User: The target is a DUF465 domain-containing protein from Nitrososphaerota: MADLPKNFPEYLIMYKTLNNKIHELKEKENDMEDKKIIEENQLKIKTYQMEINRIKALFPEKFFDEKF

The starting nanobody, numbered sequentially along its chain, is: DVQLVESGGGLVQPGGSLRLSCAASGFSISIYLLGWFRQAPGKEREFIGAINRTGRRTWYAYSEKGRFTISRDNSKNTLYLQMNSLRPEDTAVYYCAAVLDSSDKNDLTIYWGQGTLVTVSS

Computed backbone of the complex, before any changes:
């Protein structure tokens, strides 16, 4: 397998965007009381985390552990 | 006025060698992940190799492993690609890129060069 995926700059953008979306949802959840809305946001977070994990799997081990 | 400028492209015979340069202006490459890419007519852009900010970690596309060497000289603010054993299939426009993860700004910065043409032909 290649050391980096052929479209790694675009994958880095996606990675950063997904992490930001998770951060935003977690910040909003701290202020929420509606159980249904909280559950919907938690599902979104889980979905984003799954996609983050798929992106990380395209990269070498430990690539994201340190600043490039 | 941030800019990356590739140079060193040209016409070369199969089996030949060529060294590409990518000079940065308006910023220091010292904290950037740097990479080389190429795009042949009618094809998608192809990753060639990358080198981390310190130069201690390098990554190469599997298909070109062993023929191309990426290096950087932070004191000259320049990225290099040494290409050996060139083949007609290496004919493409070659681009450099610089990537910075600004965790302080929660942002990713990517700069691209304009490209330099490499033609490998008899």
């Amino acid at each position: 397998m290649a050391d980096l995926p052929k479209n790694f700059p675009e994958y880095l953008i996606m990675y950063k965007t997904l992490n930001n979306k998770i951060h935003e949802l977690k910040e909003k959840e701290n202020d929420m009381e509606d159980k249904k809305i909280i559950e919907e946001n938690q599902l979104k977070i889980k979905t984003y985390q799954m996609e983050i994990n798929r992106i990380k799997a395209l990269f070498p081990e430990k690539f994201f552990d340190e600043k490039f | 006025d941030v800019q990356l400028v590739e140079s060193g492209g040209g016409l070369v015979q199969p089996g030949g060698s060529l060294r590409l340069s990518c000079a940065a202006s308006g910023f220091s490459i010292s904290i950037y992940l740097l990479g080389w890419f190429r795009q042949a007519p009618g094809k998608e852009r192809e990753f060639i190799g990358a080198i981390n900010r310190t130069g201690r970690r390098t990554w190469y596309a599997y298909s070109e492993k062993g023929r191309f060497t990426i290096s950087r000289d932070n004191s000259k603010n320049t990225l290099y690609l040494q290409m050996n054993s060139l083949r007609p299939e290496d004919t493409a426009v070659y681009y450099c890129a610089a990537v910075l993860d600004s965790s302080d700004k929660n942002d990713l910065t990517i700069y691209w060069g304009q490209g330099t043409l490499v033609t490998v032909s008899s």

All structures and binding outcomes here are computed predictions, not measurements.

The first step changes binder Arg57 to Met, in CDR2. What happens?

Expert: Arg57 has no reliable contacts, because the starting binder cannot be placed confidently on the target. Predicted affinity is about the same with Met, and the placement stays uncertain. The start remains the reference, the best design so far.

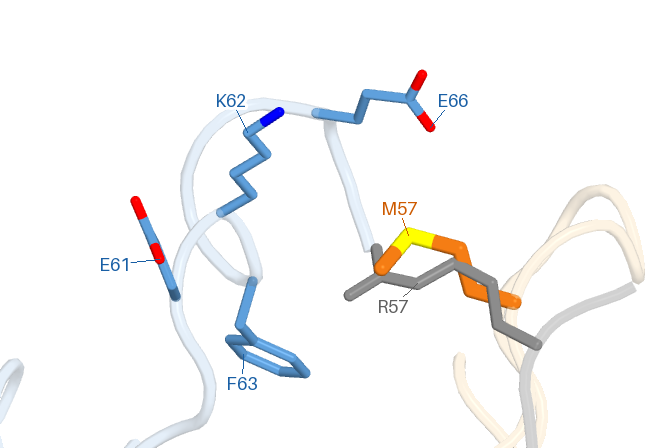
Arg57 to Met, with the old side chain gray, the new one orange, and target Glu61, Lys62, Phe63 and Glu66 blue. The close-ups each come from a single predicted structure, whose polar contacts are dashed; the discussion ignores those that don't recur across predictions.

User: What about Asn106 to Arg, in the binder's CDR3?

Expert: Asn106's partners are equally uncertain. The change is a predicted gain and enters the reference. The binder now has a defined position, but Arg106 makes no consistent target contact, so its contacts do not explain the gain.

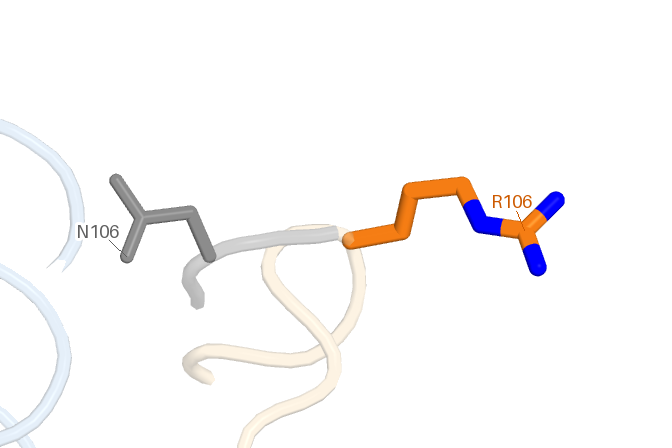
Asn106 to Arg, with the old binder laid onto the new pose and no target residue near enough to draw.

User: And Ile110 to Gln, also in CDR3?

Expert: Ile110 rests against target Pro9, Glu10 and Ile13. Predicted affinity falls. The binder's placement becomes unreliable, perhaps because a polar amide suits this largely nonpolar patch poorly.

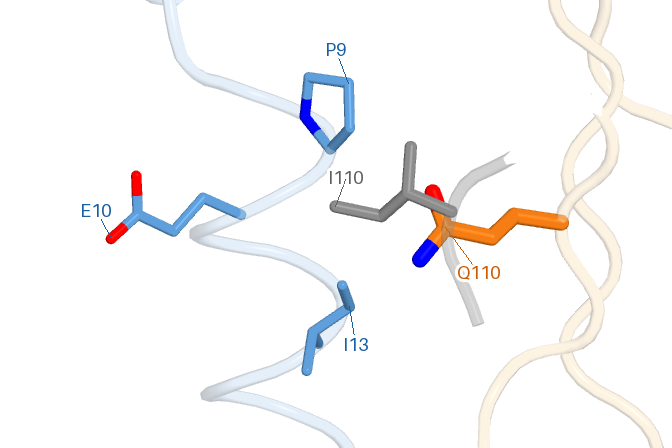
Ile110 to Gln, with target Pro9, Glu10 and Ile13.

User: How does Leu108 to Thr fare in that loop?

Expert: Leu108 lies against target Lys16. The variant is inferior by the score and has no clear binding position. The shorter, more polar Thr probably supplies too little hydrophobic surface.

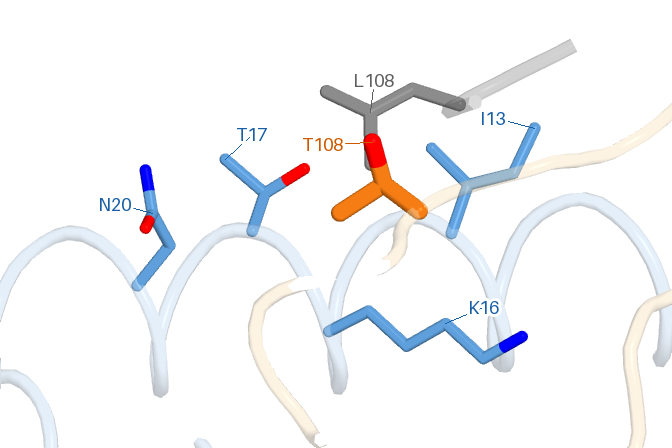
Leu108 to Thr, with target Ile13, Lys16, Thr17 and Asn20.

User: What does Val99 to Phe do, at the start of CDR3?

Expert: Val99 touches target Pro9 and Leu12. Predicted affinity rises, and Phe99 joins Arg106 in the reference. The ring keeps both contacts and adds target Phe8, likely filling this hydrophobic patch more fully. Meanwhile, binder Leu33 and Ala50 lose contact with target Phe8, as does binder Phe47 with target Lys6.

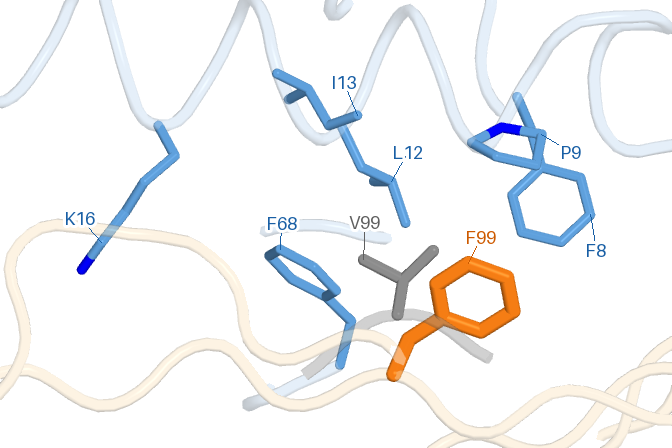
Val99 to Phe, with target residues including Phe8, Pro9 and Leu12.

User: And Ile31 to Glu, in CDR1?

Expert: Ile31 has no regular partner on the target. The result is a predicted loss. Glu31 finds no partner either, but contacts shift elsewhere: binder Arg45 loses its salt bridge to target Glu10, while binder Arg106 reaches target His23. The effect may be indirect.

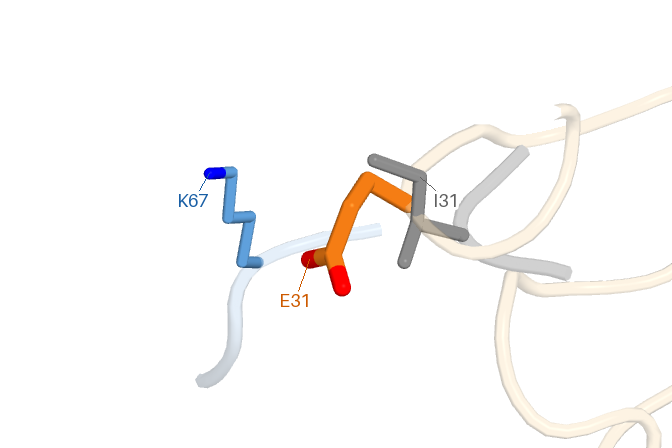
Ile31 to Glu, with target Lys67.

User: What happens with Leu108 to Trp, in CDR3?

Expert: In this reference, Leu108 sits against target Leu12 and Ile13. Predicted affinity is far lower with Trp. The binder can no longer be placed reliably, suggesting that the double ring is too bulky here.

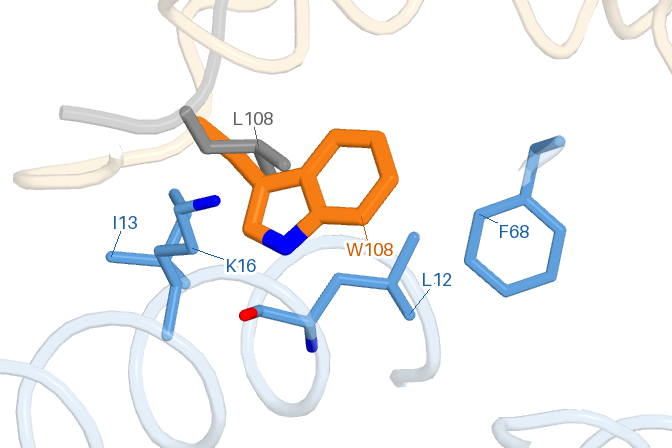
Leu108 to Trp, with target Leu12, Ile13, Lys16 and Phe68.

User: How about Ser103 to Glu, in the same loop?

Expert: Ser103 only grazes target Lys16. Predicted affinity is essentially unchanged, so the reference keeps Ser. Glu also just brushes the lysine and forms no salt bridge, which may be why the opposite charge brings no clear benefit.

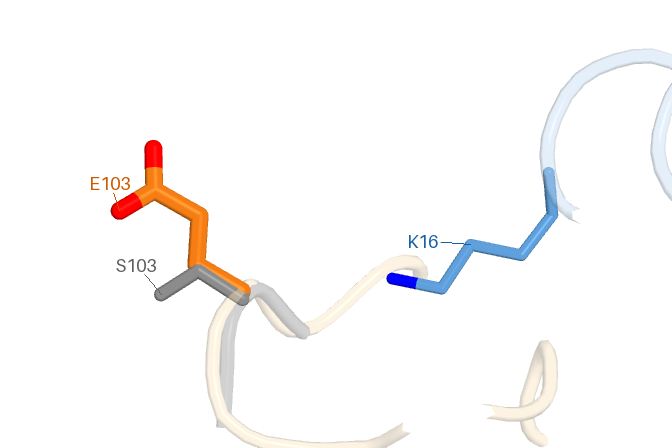
Ser103 to Glu, with target Lys16.

User: What follows from Leu33 to Asp, in CDR1?

Expert: Leu33 contacts Phe68, the target's last residue. This step brings a large predicted loss and leaves the binding position unresolved. A charged group beside an aromatic ring probably sheds water without finding a compensating partner.

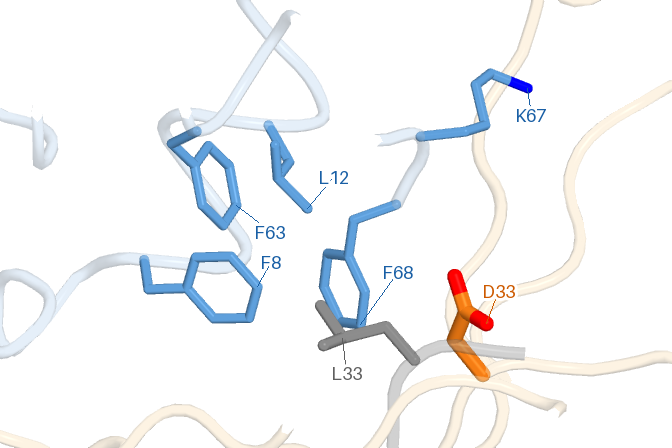
Leu33 to Asp, with target residues including Phe8, Phe63 and Phe68.

User: And Asp101 to Leu, in CDR3?

Expert: Asp101 forms a salt bridge with target Lys16 and touches target Phe68. Predicted affinity rises sharply, and this variant becomes the reference. Leu101 nestles among target Tyr15, Phe64 and Phe68, and binder Leu33 regains target Phe8. Covering these aromatic rings seems to outweigh losing both that salt bridge and the one from binder Arg57 to target Glu66.

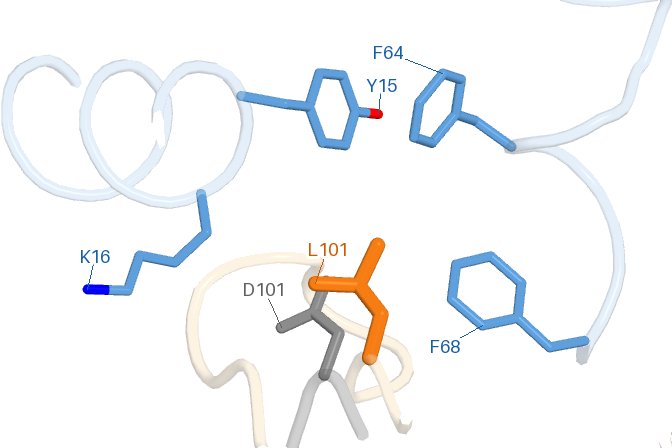
Asp101 to Leu, with target Tyr15, Lys16, Phe64 and Phe68.

User: What about binder Phe99 to Trp?

Expert: Phe99 now meets target Phe8, Pro9, Leu12 and Phe68. Trp is far inferior by the score, with no dependable placement. A space that accepts Phe probably cannot take the larger ring system.

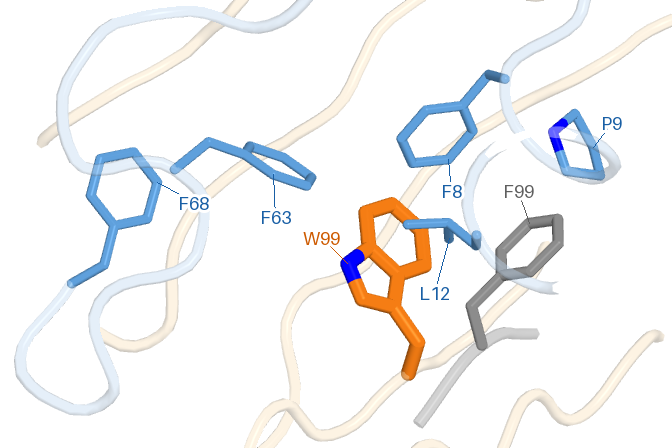
Phe99 to Trp, with target Phe8, Pro9, Leu12, Phe63 and Phe68.

User: And binder Leu101 to Trp?

Expert: Leu101 lies among target Tyr15, Phe64 and Phe68. Predicted affinity falls steeply. Trp touches target Tyr15, Lys16 and Phe68 but misses Phe64, and binder Lys105 loses its backbone hydrogen bond to target Asn19. The extra bulk may disturb the loop's fit.

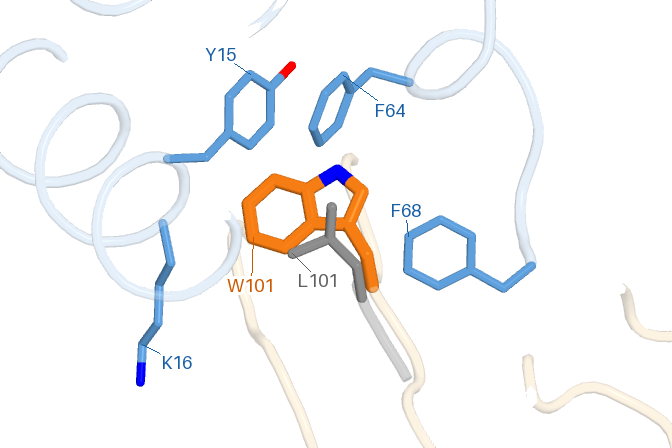
Leu101 to Trp, with target Tyr15, Lys16, Phe64 and Phe68.

User: How does binder Leu108 to Trp fare on the present reference?

Expert: Here Leu108 touches target Leu12, Ile13 and Lys16. The predicted loss is again large. Trp keeps target Leu12 but trades the others for Tyr15, Phe63 and Phe64, while binder Leu33 and Arg53 lose contacts with target Phe68. The ring apparently fits only by rearranging the interface.

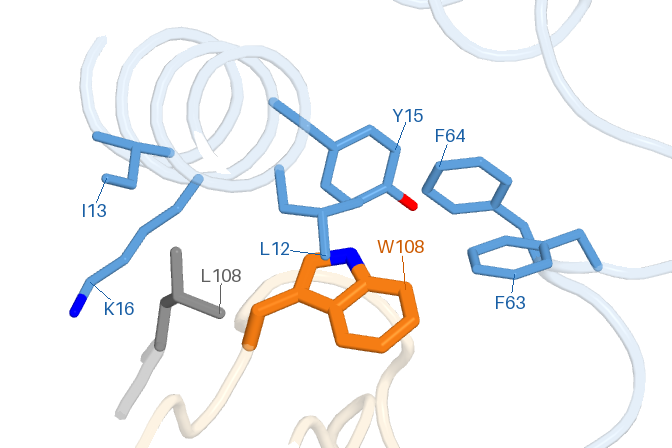
Leu108 to Trp, with target Leu12, Ile13, Tyr15, Lys16, Phe63 and Phe64.

User: What does binder Phe99 to Asn do?

Expert: Phe99 covers target Phe8, Pro9, Leu12 and Phe68. With Asn, predicted affinity is much lower and the binding position is uncertain. A small polar side chain likely leaves this hydrophobic patch poorly filled.

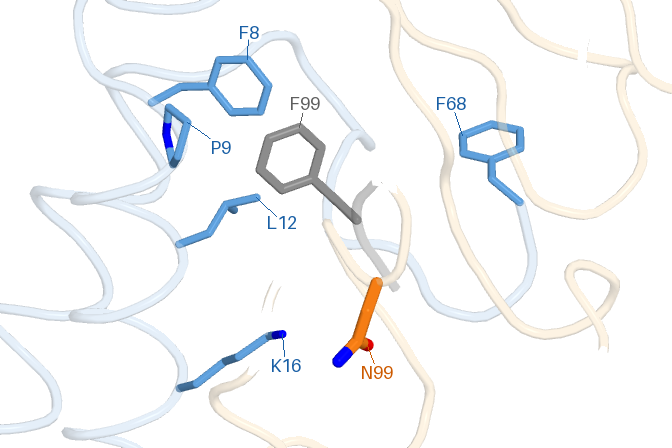
Phe99 to Asn, with target Phe8, Pro9, Leu12, Lys16 and Phe68.

User: And binder Arg106 to His?

Expert: Arg106 now lies along target Asn19, Asn20 and His23, and its backbone hydrogen-bonds to Asn20. Predicted affinity falls. His keeps all these contacts, so they do not explain the result. Neighbouring binder Lys105 loses its backbone hydrogen bond to target Asn19, which may contribute.

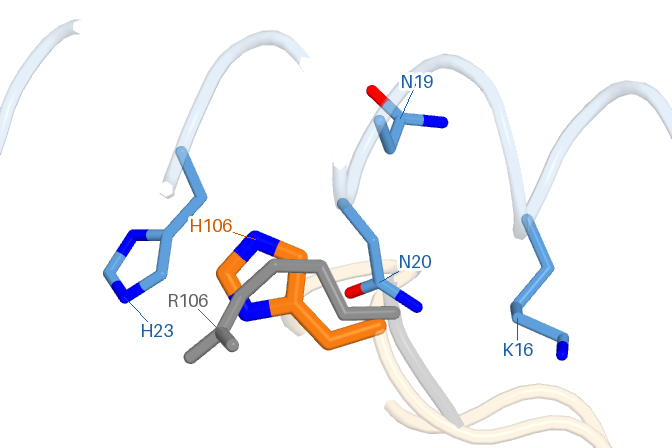
Arg106 to His, with target Lys16, Asn19, Asn20 and His23.

User: What happens with binder Leu101 to Glu?

Expert: Leu101's target partners are Tyr15, Phe64 and Phe68. The change is a large predicted loss. Glu keeps target Phe68 and forms a salt bridge with target Lys16, but leaves the other rings. As with Asp, charge pairing seems a poor substitute for hydrophobic contact here.

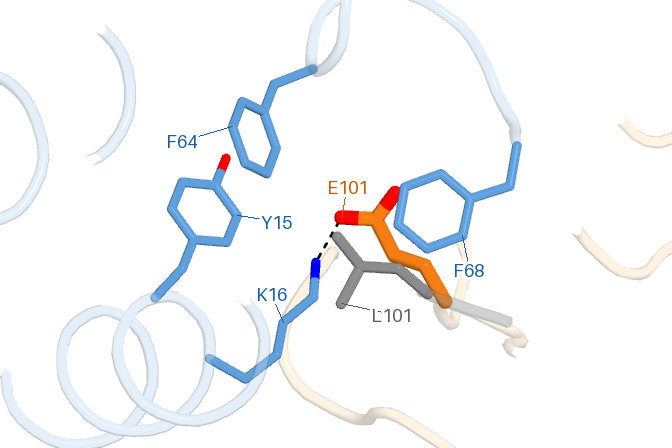
Leu101 to Glu, with target Tyr15, Lys16, Phe64 and Phe68.

User: How about binder Arg106 to Asn, its starting residue?

Expert: Arg106 spans target Asn19, Asn20 and His23. Asn is inferior by the score. It retains only the contact and backbone hydrogen bond with target Asn20, and binder Lys105 again loses its bond to target Asn19. The longer Arg may help seat this stretch of loop on the helix.

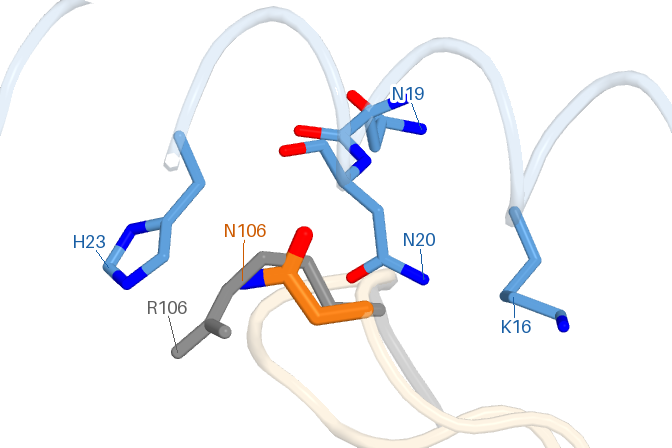
Arg106 to Asn, with target Lys16, Asn19, Asn20 and His23.

User: And Trp59 to Leu, in CDR2?

Expert: Trp59 leans on target Asp3, Leu4 and Phe63. Predicted affinity holds roughly level, and the reference keeps Trp. Leu retains target Asp3 and Leu4 and swaps Phe63 for Phe68, while binder Leu33 makes the opposite swap. These and other nearby shifts may balance out.

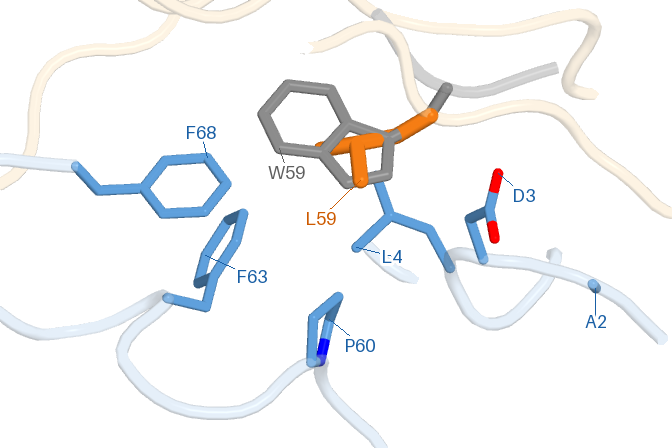
Trp59 to Leu, with target residues including Asp3, Leu4, Phe63 and Phe68.

User: Which design ranks highest overall?

Expert: The one carrying Val99 to Phe, Asp101 to Leu and Asn106 to Arg is far superior to the start by the score, and its interface is predicted with confidence.

Its sequence is: DVQLVESGGGLVQPGGSLRLSCAASGFSISIYLLGWFRQAPGKEREFIGAINRTGRRTWYAYSEKGRFTISRDNSKNTLYLQMNSLRPEDTAVYYCAAFLLSSDKRDLTIYWGQGTLVTVSS

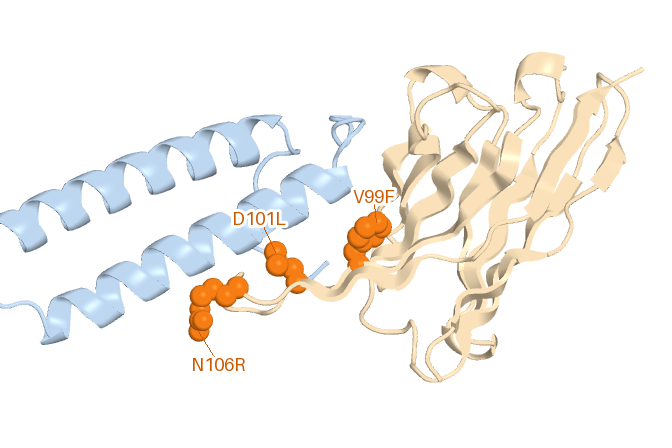
The whole complex, with the target pale blue, the binder pale orange and the side chains that differ from the start as orange spheres.

User: What does this target want from a binder?

Expert: The predictions favor hydrophobic CDR3 side chains of closely matched size. These are Phe99 against target Phe8, Pro9, Leu12 and Phe68; Leu101 among target Tyr15, Phe64 and Phe68; Leu108 along target Leu12, Ile13 and Lys16; and Ile110 on target Ile13. They also favor binder Leu33 beside target Phe8 and Phe68, and binder Arg106 along the polar stretch of target Asn19, Asn20 and His23.

In the modelled complex, binder Phe37, Phe47 and Trp112 extend the nonpolar surface, binder Arg45 pairs with target Glu10, and binder Arg53 and Lys105 add hydrogen bonds, though no step changes these residues. Binder positions 59 and 103 tolerate the replacements tried.

The predictions argue against Trp at binder positions 99, 101 and 108, acidic residues at 31, 33 and 101, polar replacements at 99, 108 and 110, and the shorter His or Asn at 106. At position 101, they favor covering the target's aromatic rings over a salt bridge to its Lys16.